User: How does this starting nanobody sit on its target, the UPF0102 protein ZBT109_0891 from Pseudomonadota?

Target: MGTLPARPSDTGPAHISVVTPPPLPAPRGRALGQRMETLACRYLERHGLQLRTRNHHARYGELDLVMTDRDTCVFVEVRYRQHSQHGSPFDSVTPRKQQRLILAAQHYLMQHALDMPCRFDIIGLSGTVQAPDITWMRHAFDAC

Starting binder: EVQLVESGGGLVQAGGSLRLSCVASGIILKGRVLAWYRQPPGNERDWVATIWMSYKVYADSVKGRFTVSRDNAKNTLYLQMNSLEPEDTATYYCWDYLSDIWGQGTLVTVSS

A model of the two together, with the target as the first chain:
């Protein structure tokens, strides 16, 4: 009868006591936005879309992601919202922003000589970078 | 030479309707991004609506009351304005994004 020595009760990393953190600073602009775009891109790729371009610049606007879904060119707006009392992710895409997206989309199609169907999608992210809550709205502002 | 000519403005009572037209020459409107803007008296030009292919986008102040459309056979852009309010009083302009050409404008006056 050999009794093994008692193992330390701590068999994993020590739990760090959660202290009420100070208020988070304002989101850091470009670095956080690029991480959110990468998460959105990976999510869409897992759902069968293929990346064409990121961060396409046009005179009146910018396209976050340009993707292909079979024979359709998909312009994707990526929205990240920290904890907020606002509604769904598409509540943050104003009509003025939608107009600018249309302008940038026409610029993209013309510049690349593309004659294919297209649509606009929104990827909304909330929560933390490590565990985001992702919402995908297809045909996000086609009111027709 | 590219020209855009607006028409259909006038005096109308609150709650009334008007249809504005923008006839283009020198370009073909099909497939283009086209927009309506308005300039209220003493104010800057404000965006109203944009049309591209089947996409139509409206400023919040006109959504549900105004409808943008295009007749490709007539090479004409339209703005149907319903339930007009005095704050809709403005000179209305059409705009072609690709050429960056504006029309001369048509005045809409909405009386209370």
């Amino acid at each position: 009868m050999g009794t093994l020595p008692a193992r330390p009760s701590d068999t994993g990393p020590a739990h760090i006591s959660v202290v009420t953190p100070p208020p988070l600073p304002a989101p850091r602009g470009r670095a956080l936005g690029q991480r959110m775009e990468t998460l959105a891109c990976r999510y869409l790729e897992r759902h069968g879309l293929q990346l064409r371009t990121r961060n396409h610049h046009a005179r009146y606007g910018e396209l976050d992601l340009v993707m292909t879904d079979r024979d359709t060119c998909v312009f994707v707006e990526v929205r990240y919202r920290q904890h907020s009392q606002h509604g769904s992710p598409f509540d943050s895409v104003t009509p003025r922003k939608q107009q600018r997206l249309i302008l940038a989309a026409q610029h993209y199609l013309m510049q690349h000589a593309l004659d294919m169907p297209c649509r606009f999608d929104i990827i909304g992210l909330s929560g933390t970078v490590q565990a985001p809550d992702i919402t995908w709205m297809r045909h996000a502002f086609d009111a027709c | 030479e590219v020209q855009l000519v607006e028409s259909g403005g006038g005096l109308v009572q609150a709650g009334g309707s008007l249809r504005l037209s923008c006839v283009a020459s020198g370009i073909i409107l099909k497939g283009r991004v086209l927009a309506w803007y308005r300039q209220p008296p003493g104010n800057e030009r404000d965006w109203v609506a944009t049309i591209w292919m089947s996409y139509k986008v409206y400023a919040d102040s006109v959504k549900g009351r105004f409808t943008v459309s295009r007749d490709n056979a007539k090479n004409t852009l339209y703005l149907q304005m319903n339930s007009l309010e005095p704050e809709d009083t403005a000179t209305y302009y059409c705009w072609d994004y690709l050429s960056d050409i504006w029309g001369q404008g048509t005045l809409v006056t909405v009386s209370s």

Reply: It lies along the target helix spanning P95 to M110. Binder W47, T50 and V57 meet the first turns, V33 the middle and L98 the far end. Binder W52 bridges the helix and target strand residues C118 and F120, while binder Y55 and Y97 reach nearby loops. Numbering is sequential along each chain, with no antibody scheme. All structures and outcomes here are computed, not measured.

User: The first step is Y55M/Y97R. Binder Y55 touches target F120, F141 and D142, and Y97 touches target Y60 and L103. Predicted gain, loss or no change?

Reply: Loss, so the starting design remains the incumbent. The variant cannot be placed reliably, and neither swap can be blamed alone.

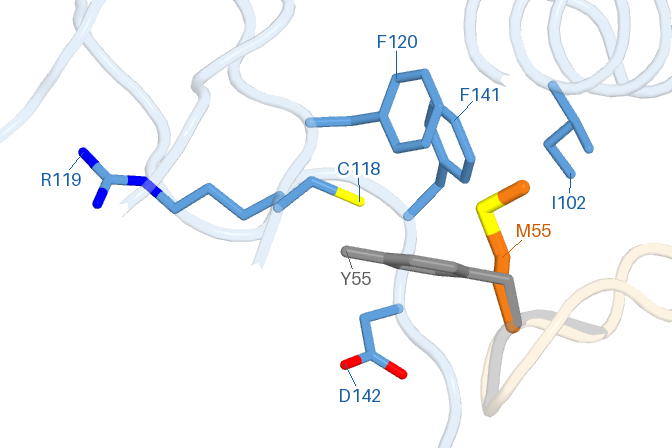
Y55M is overlaid on the earlier pose, old side chain gray and new orange, with target residues including F120, F141 and D142 in blue. Only one of the repeated predictions is pictured each time, with dashes for its possible hydrogen bonds; some don't hold up in repeat predictions, and the text doesn't count them.

User: In CDR2, M53 makes no consistent contact. Does M53R give the target a stronger predicted partner?

Reply: Yes, far stronger, and it becomes the incumbent. R53 hydrogen-bonds to the target's M116 backbone and rests against C118. Its long, positively charged side chain probably suits the exposed backbone there.

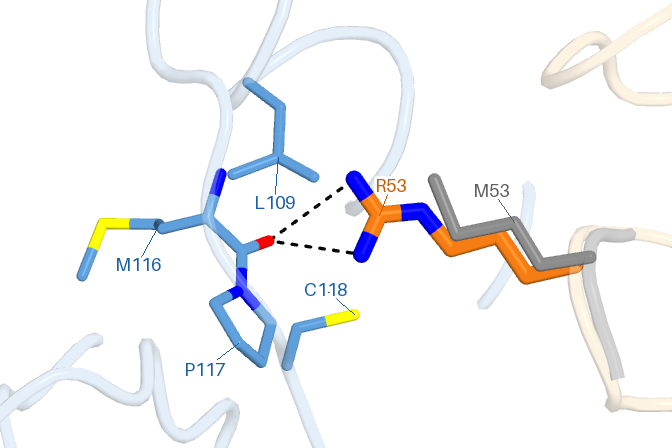
M53R is shown with target L109, M116, P117 and C118.

User: Back at Y55, beside target F120, F141 and D142, does Y55F lose or gain modelled affinity?

Reply: It gains modelled affinity and is carried forward. F55 touches target I102, C118, F120 and D142. Shedding the hydroxyl may let the ring settle into this largely hydrophobic patch.

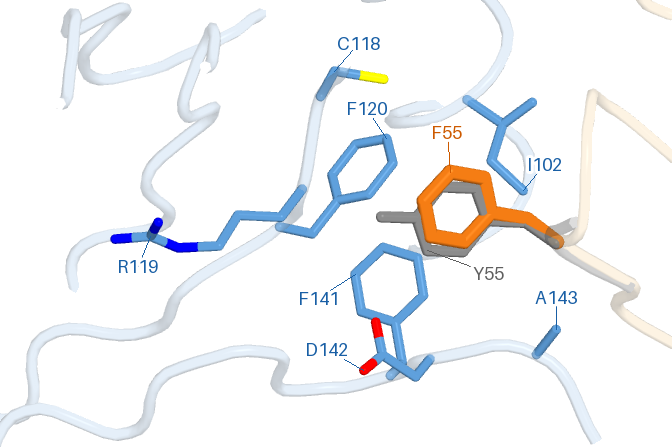
Y55F is shown with target I102, C118, F120, F141 and D142.

User: In CDR3, Y97 contacts target Y60 and L103, hydrogen-bonding to the latter's backbone. Does Y97W improve predicted binding?

Reply: No, predicted binding declines sharply. W97 touches target Y60, L103, Q106, H107 and M110, but the hydrogen bond disappears and binder L98 loses target Q106. The larger ring may crowd its neighbours.

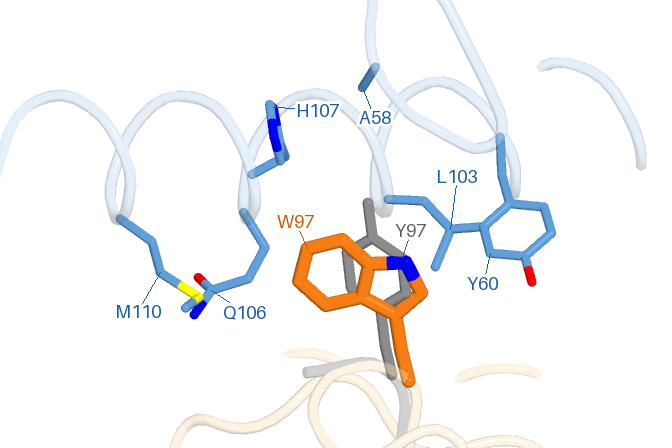
Y97W is shown with target Y60, L103, Q106, H107 and M110.

User: F55 sits against target I102, C118, F120 and D142. Computed gain, loss or no change from F55N?

Reply: A large loss. There is no dependable pose to inspect, but a small polar amide presumably covers that hydrophobic patch poorly.

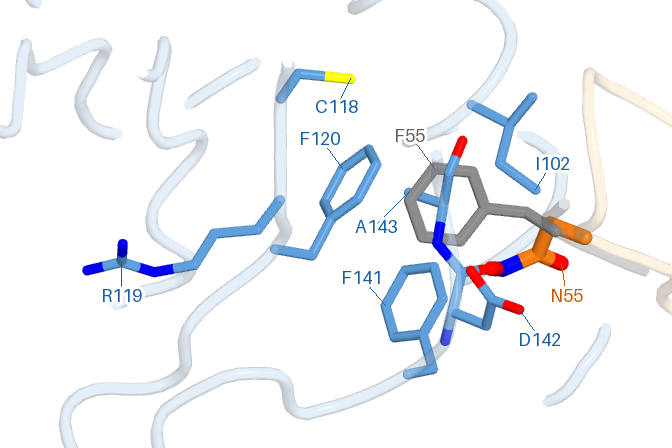
F55N is shown with target I102, C118, F120 and D142.

User: In CDR3, L98 leans on target Q106 and M110. Is L98F expected to make a stronger partner?

Reply: No, a weaker one is expected. F98 keeps only target M110, and binder V33 loses its backbone hydrogen bond to target Q106. A rigid ring may fit this end of the helix less well.

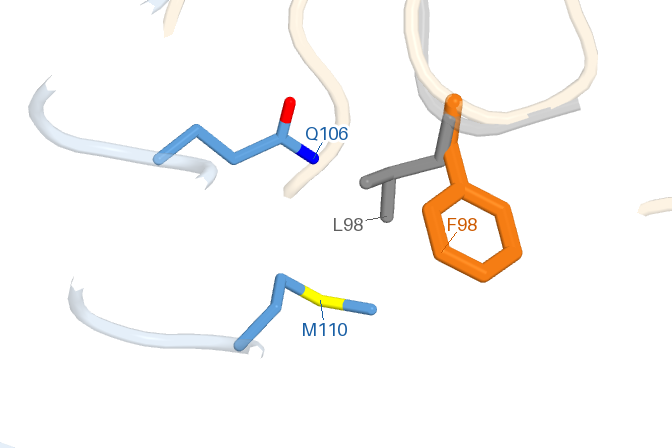
L98F is shown with target Q106 and M110.

User: R53 engages the target's M116 backbone and C118. Does R53V lose or gain predicted affinity?

Reply: It loses a great deal of predicted affinity. V53 has no lasting contact, probably because valine is too short and has no side-chain hydrogen-bond donor.

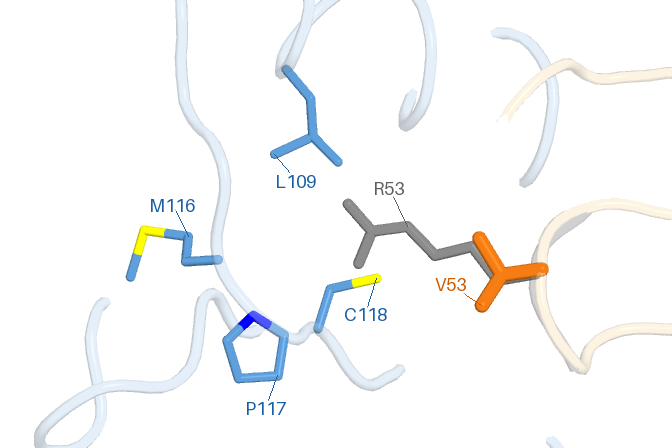
R53V is shown with target L109, M116, P117 and C118.

User: In CDR2, Y58 only grazes target P95. Does Y58F improve modelled binding?

Reply: No, modelled binding is on a par, so the incumbent stays. F58 also just brushes target P95, suggesting the hydroxyl contributes little.

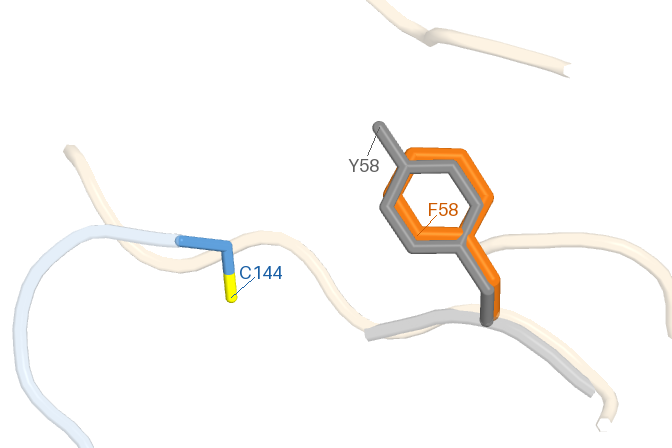
Y58F is shown with target C144.

User: In CDR1, V33 touches target I102, L103 and Q106, and its backbone hydrogen-bonds to Q106. Predicted gain, loss or no change from V33S?

Reply: Essentially no change, and V33 stays. Serine keeps the backbone bond and trades the packing for another hydrogen bond to target Q106. Binder V57 picks up target I102, and binder D100 target R59. These changes may offset one another.

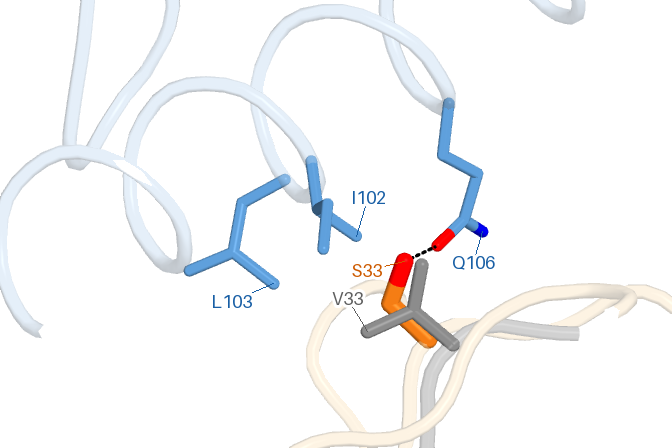
V33S is shown with target I102, L103 and Q106.

User: F55I replaces the ring lying against target I102, C118, F120 and D142. Does it make a stronger computed partner?

Reply: No, it is computed to be weaker. I55 keeps the other contacts but loses target C118. Hydrophobicity alone seems insufficient without the ring's reach and flat shape.

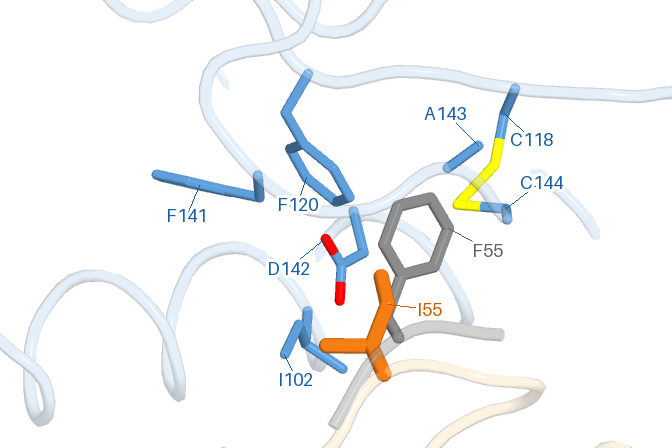
F55I is shown with target I102, C118, F120 and D142.

User: Y97T removes the tyrosine that meets target Y60 and hydrogen-bonds to L103. Does predicted affinity fall or rise?

Reply: Neither appreciably, so Y97 stays. T97 merely touches target L103. This position apparently accepts a smaller side chain much more readily than a larger ring.

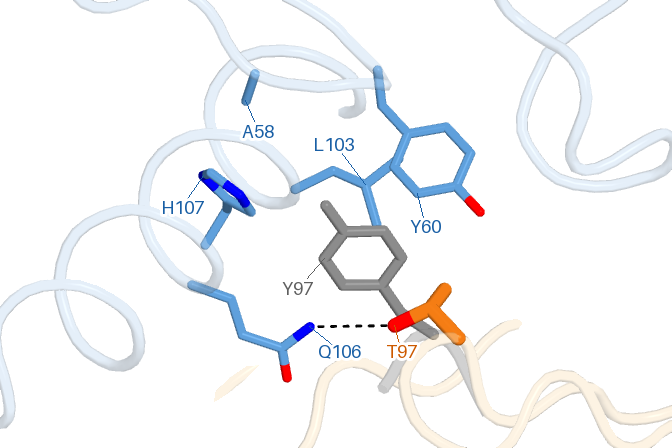
Y97T is shown with target Y60, L103, Q106 and H107.

User: Binder L98 contacts target Q106 and M110, while binder D100 skims target R59. Does L98K/D100S improve modelled binding?

Reply: No, modelled binding declines. The pose moves, with K98 touching target M110 and S100 grazing target T11. Target Q106 gains a hydrogen bond from binder W52 but loses the one with binder V33. Either swap could be responsible.

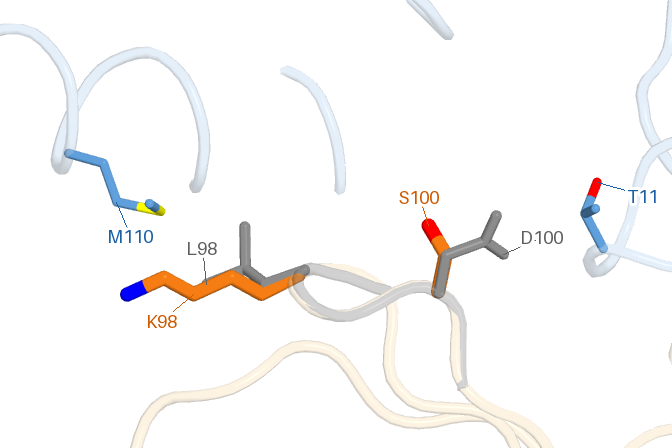
L98K/D100S is shown with target T11 and M110, the old binder overlaid on the new pose.

User: Given D100's faint contact with target R59, does D100F make a stronger predicted partner?

Reply: No, a weaker one is predicted. F100 lies against target R59 and Y60, and binder Y97 hydrogen-bonds to target Q99. However, the binder repositions, and target Q106 loses both its bond to binder V33 and its contact with binder L98. Accommodating the ring may cost more than it returns.

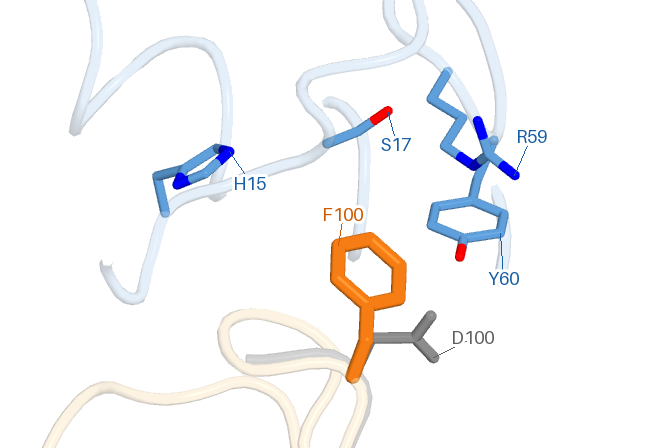
D100F is shown with target H15, S17, R59 and Y60, the old binder overlaid on the new pose.

User: R53 holds target M116 and C118, and Y58 brushes target P95. Computed gain, loss or no change from R53K/Y58R?

Reply: No real change, so the incumbent stands. K53 keeps target C118 without the M116 bond, R58 stays marginal, and binder G31 gains a backbone hydrogen bond to target Q106. Length and positive charge may be what position 53 needs, though the paired swap clouds that inference.

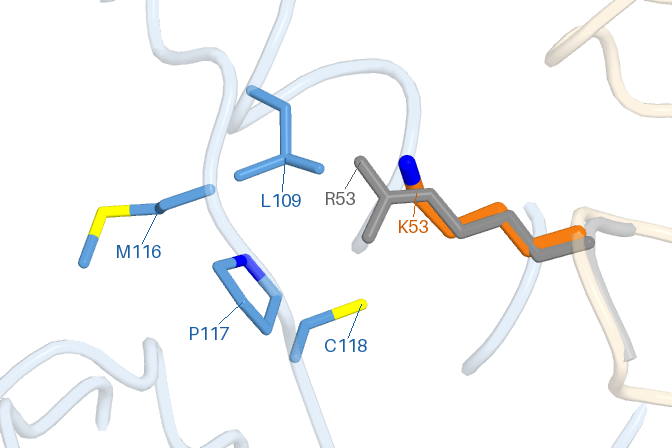
R53K is shown with target L109, M116, P117 and C118.

User: With L98 resting on target Q106 and M110, does L98R lose or gain expected affinity?

Reply: Neither, to any clear degree, and L98 stays. R98 touches target M110, and binder V33 loses its bond to target Q106. L98F shows the same pattern yet fares worse, so the contacts don't explain the difference.

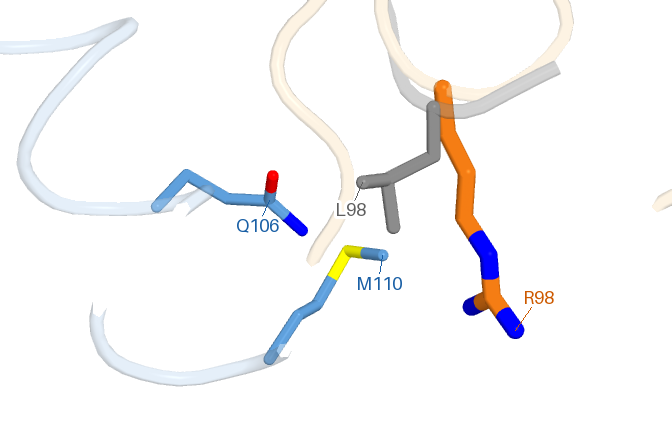
L98R is shown with target Q106 and M110.

User: V33 meets target I102, L103 and Q106, while the incumbent's K56, in CDR2, has no stable contact. Does V33A/K56I improve predicted binding?

Reply: Yes, predicted binding improves, and both swaps are kept. A33 retains only the backbone hydrogen bond to target Q106, and I56 makes no consistent contact. The contacts don't account for the gain, and neither swap can take sole credit.

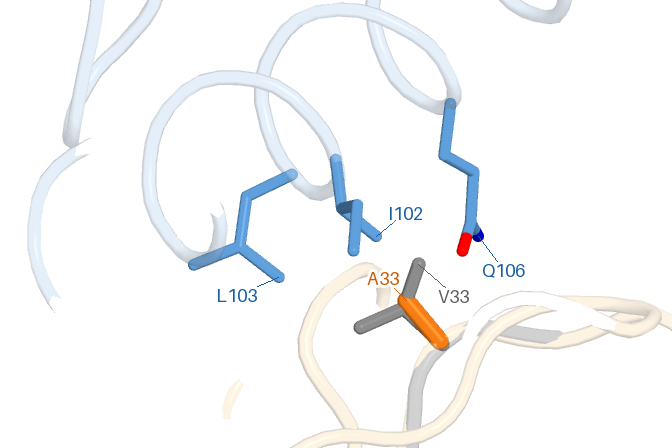
V33A is shown with target I102, L103 and Q106.

User: Which design is best overall?

Reply: V33A/M53R/Y55F/K56I, which is predicted to bind far better than the start and has a confidently modelled interface.

Final binder: EVQLVESGGGLVQAGGSLRLSCVASGIILKGRALAWYRQPPGNERDWVATIWRSFIVYADSVKGRFTVSRDNAKNTLYLQMNSLEPEDTATYYCWDYLSDIWGQGTLVTVSS

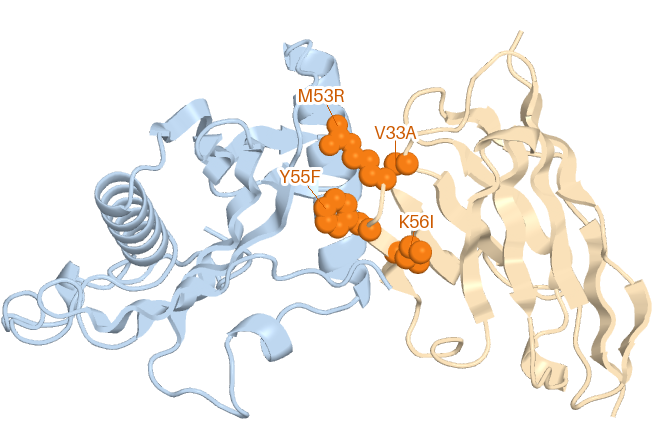
The final complex is shown with the target pale blue, the binder pale orange and side chains that differ from the start as orange spheres.

User: What does this target want from a binder?

Reply: The predictions favor a CDR2 that covers the hydrophobic surface around target I102, C118 and F120. At binder position 55, phenylalanine does better than tyrosine or isoleucine. Position 53 favors a long, positive side chain: arginine reaches the target's M116 backbone, and lysine may serve too.

Binder W52 lies in the same patch, while binder Y37, W47, T50 and V57 line the helix's first turns and W95 meets target Y60 and L103. No step varies these, so their preferences are untested.

Binder position 33 meets target Q106 through its backbone and accepts small side chains, with alanine favored alongside I56. In CDR3, position 97 accepts tyrosine or threonine, position 98 accepts leucine or arginine, and D100 forms a salt bridge with target R59 in the final model.

The predictions argue against valine or methionine at binder position 53, a small polar residue at 55, and extra aromatic bulk at 97, 98 or 100, even where it touches more of the target.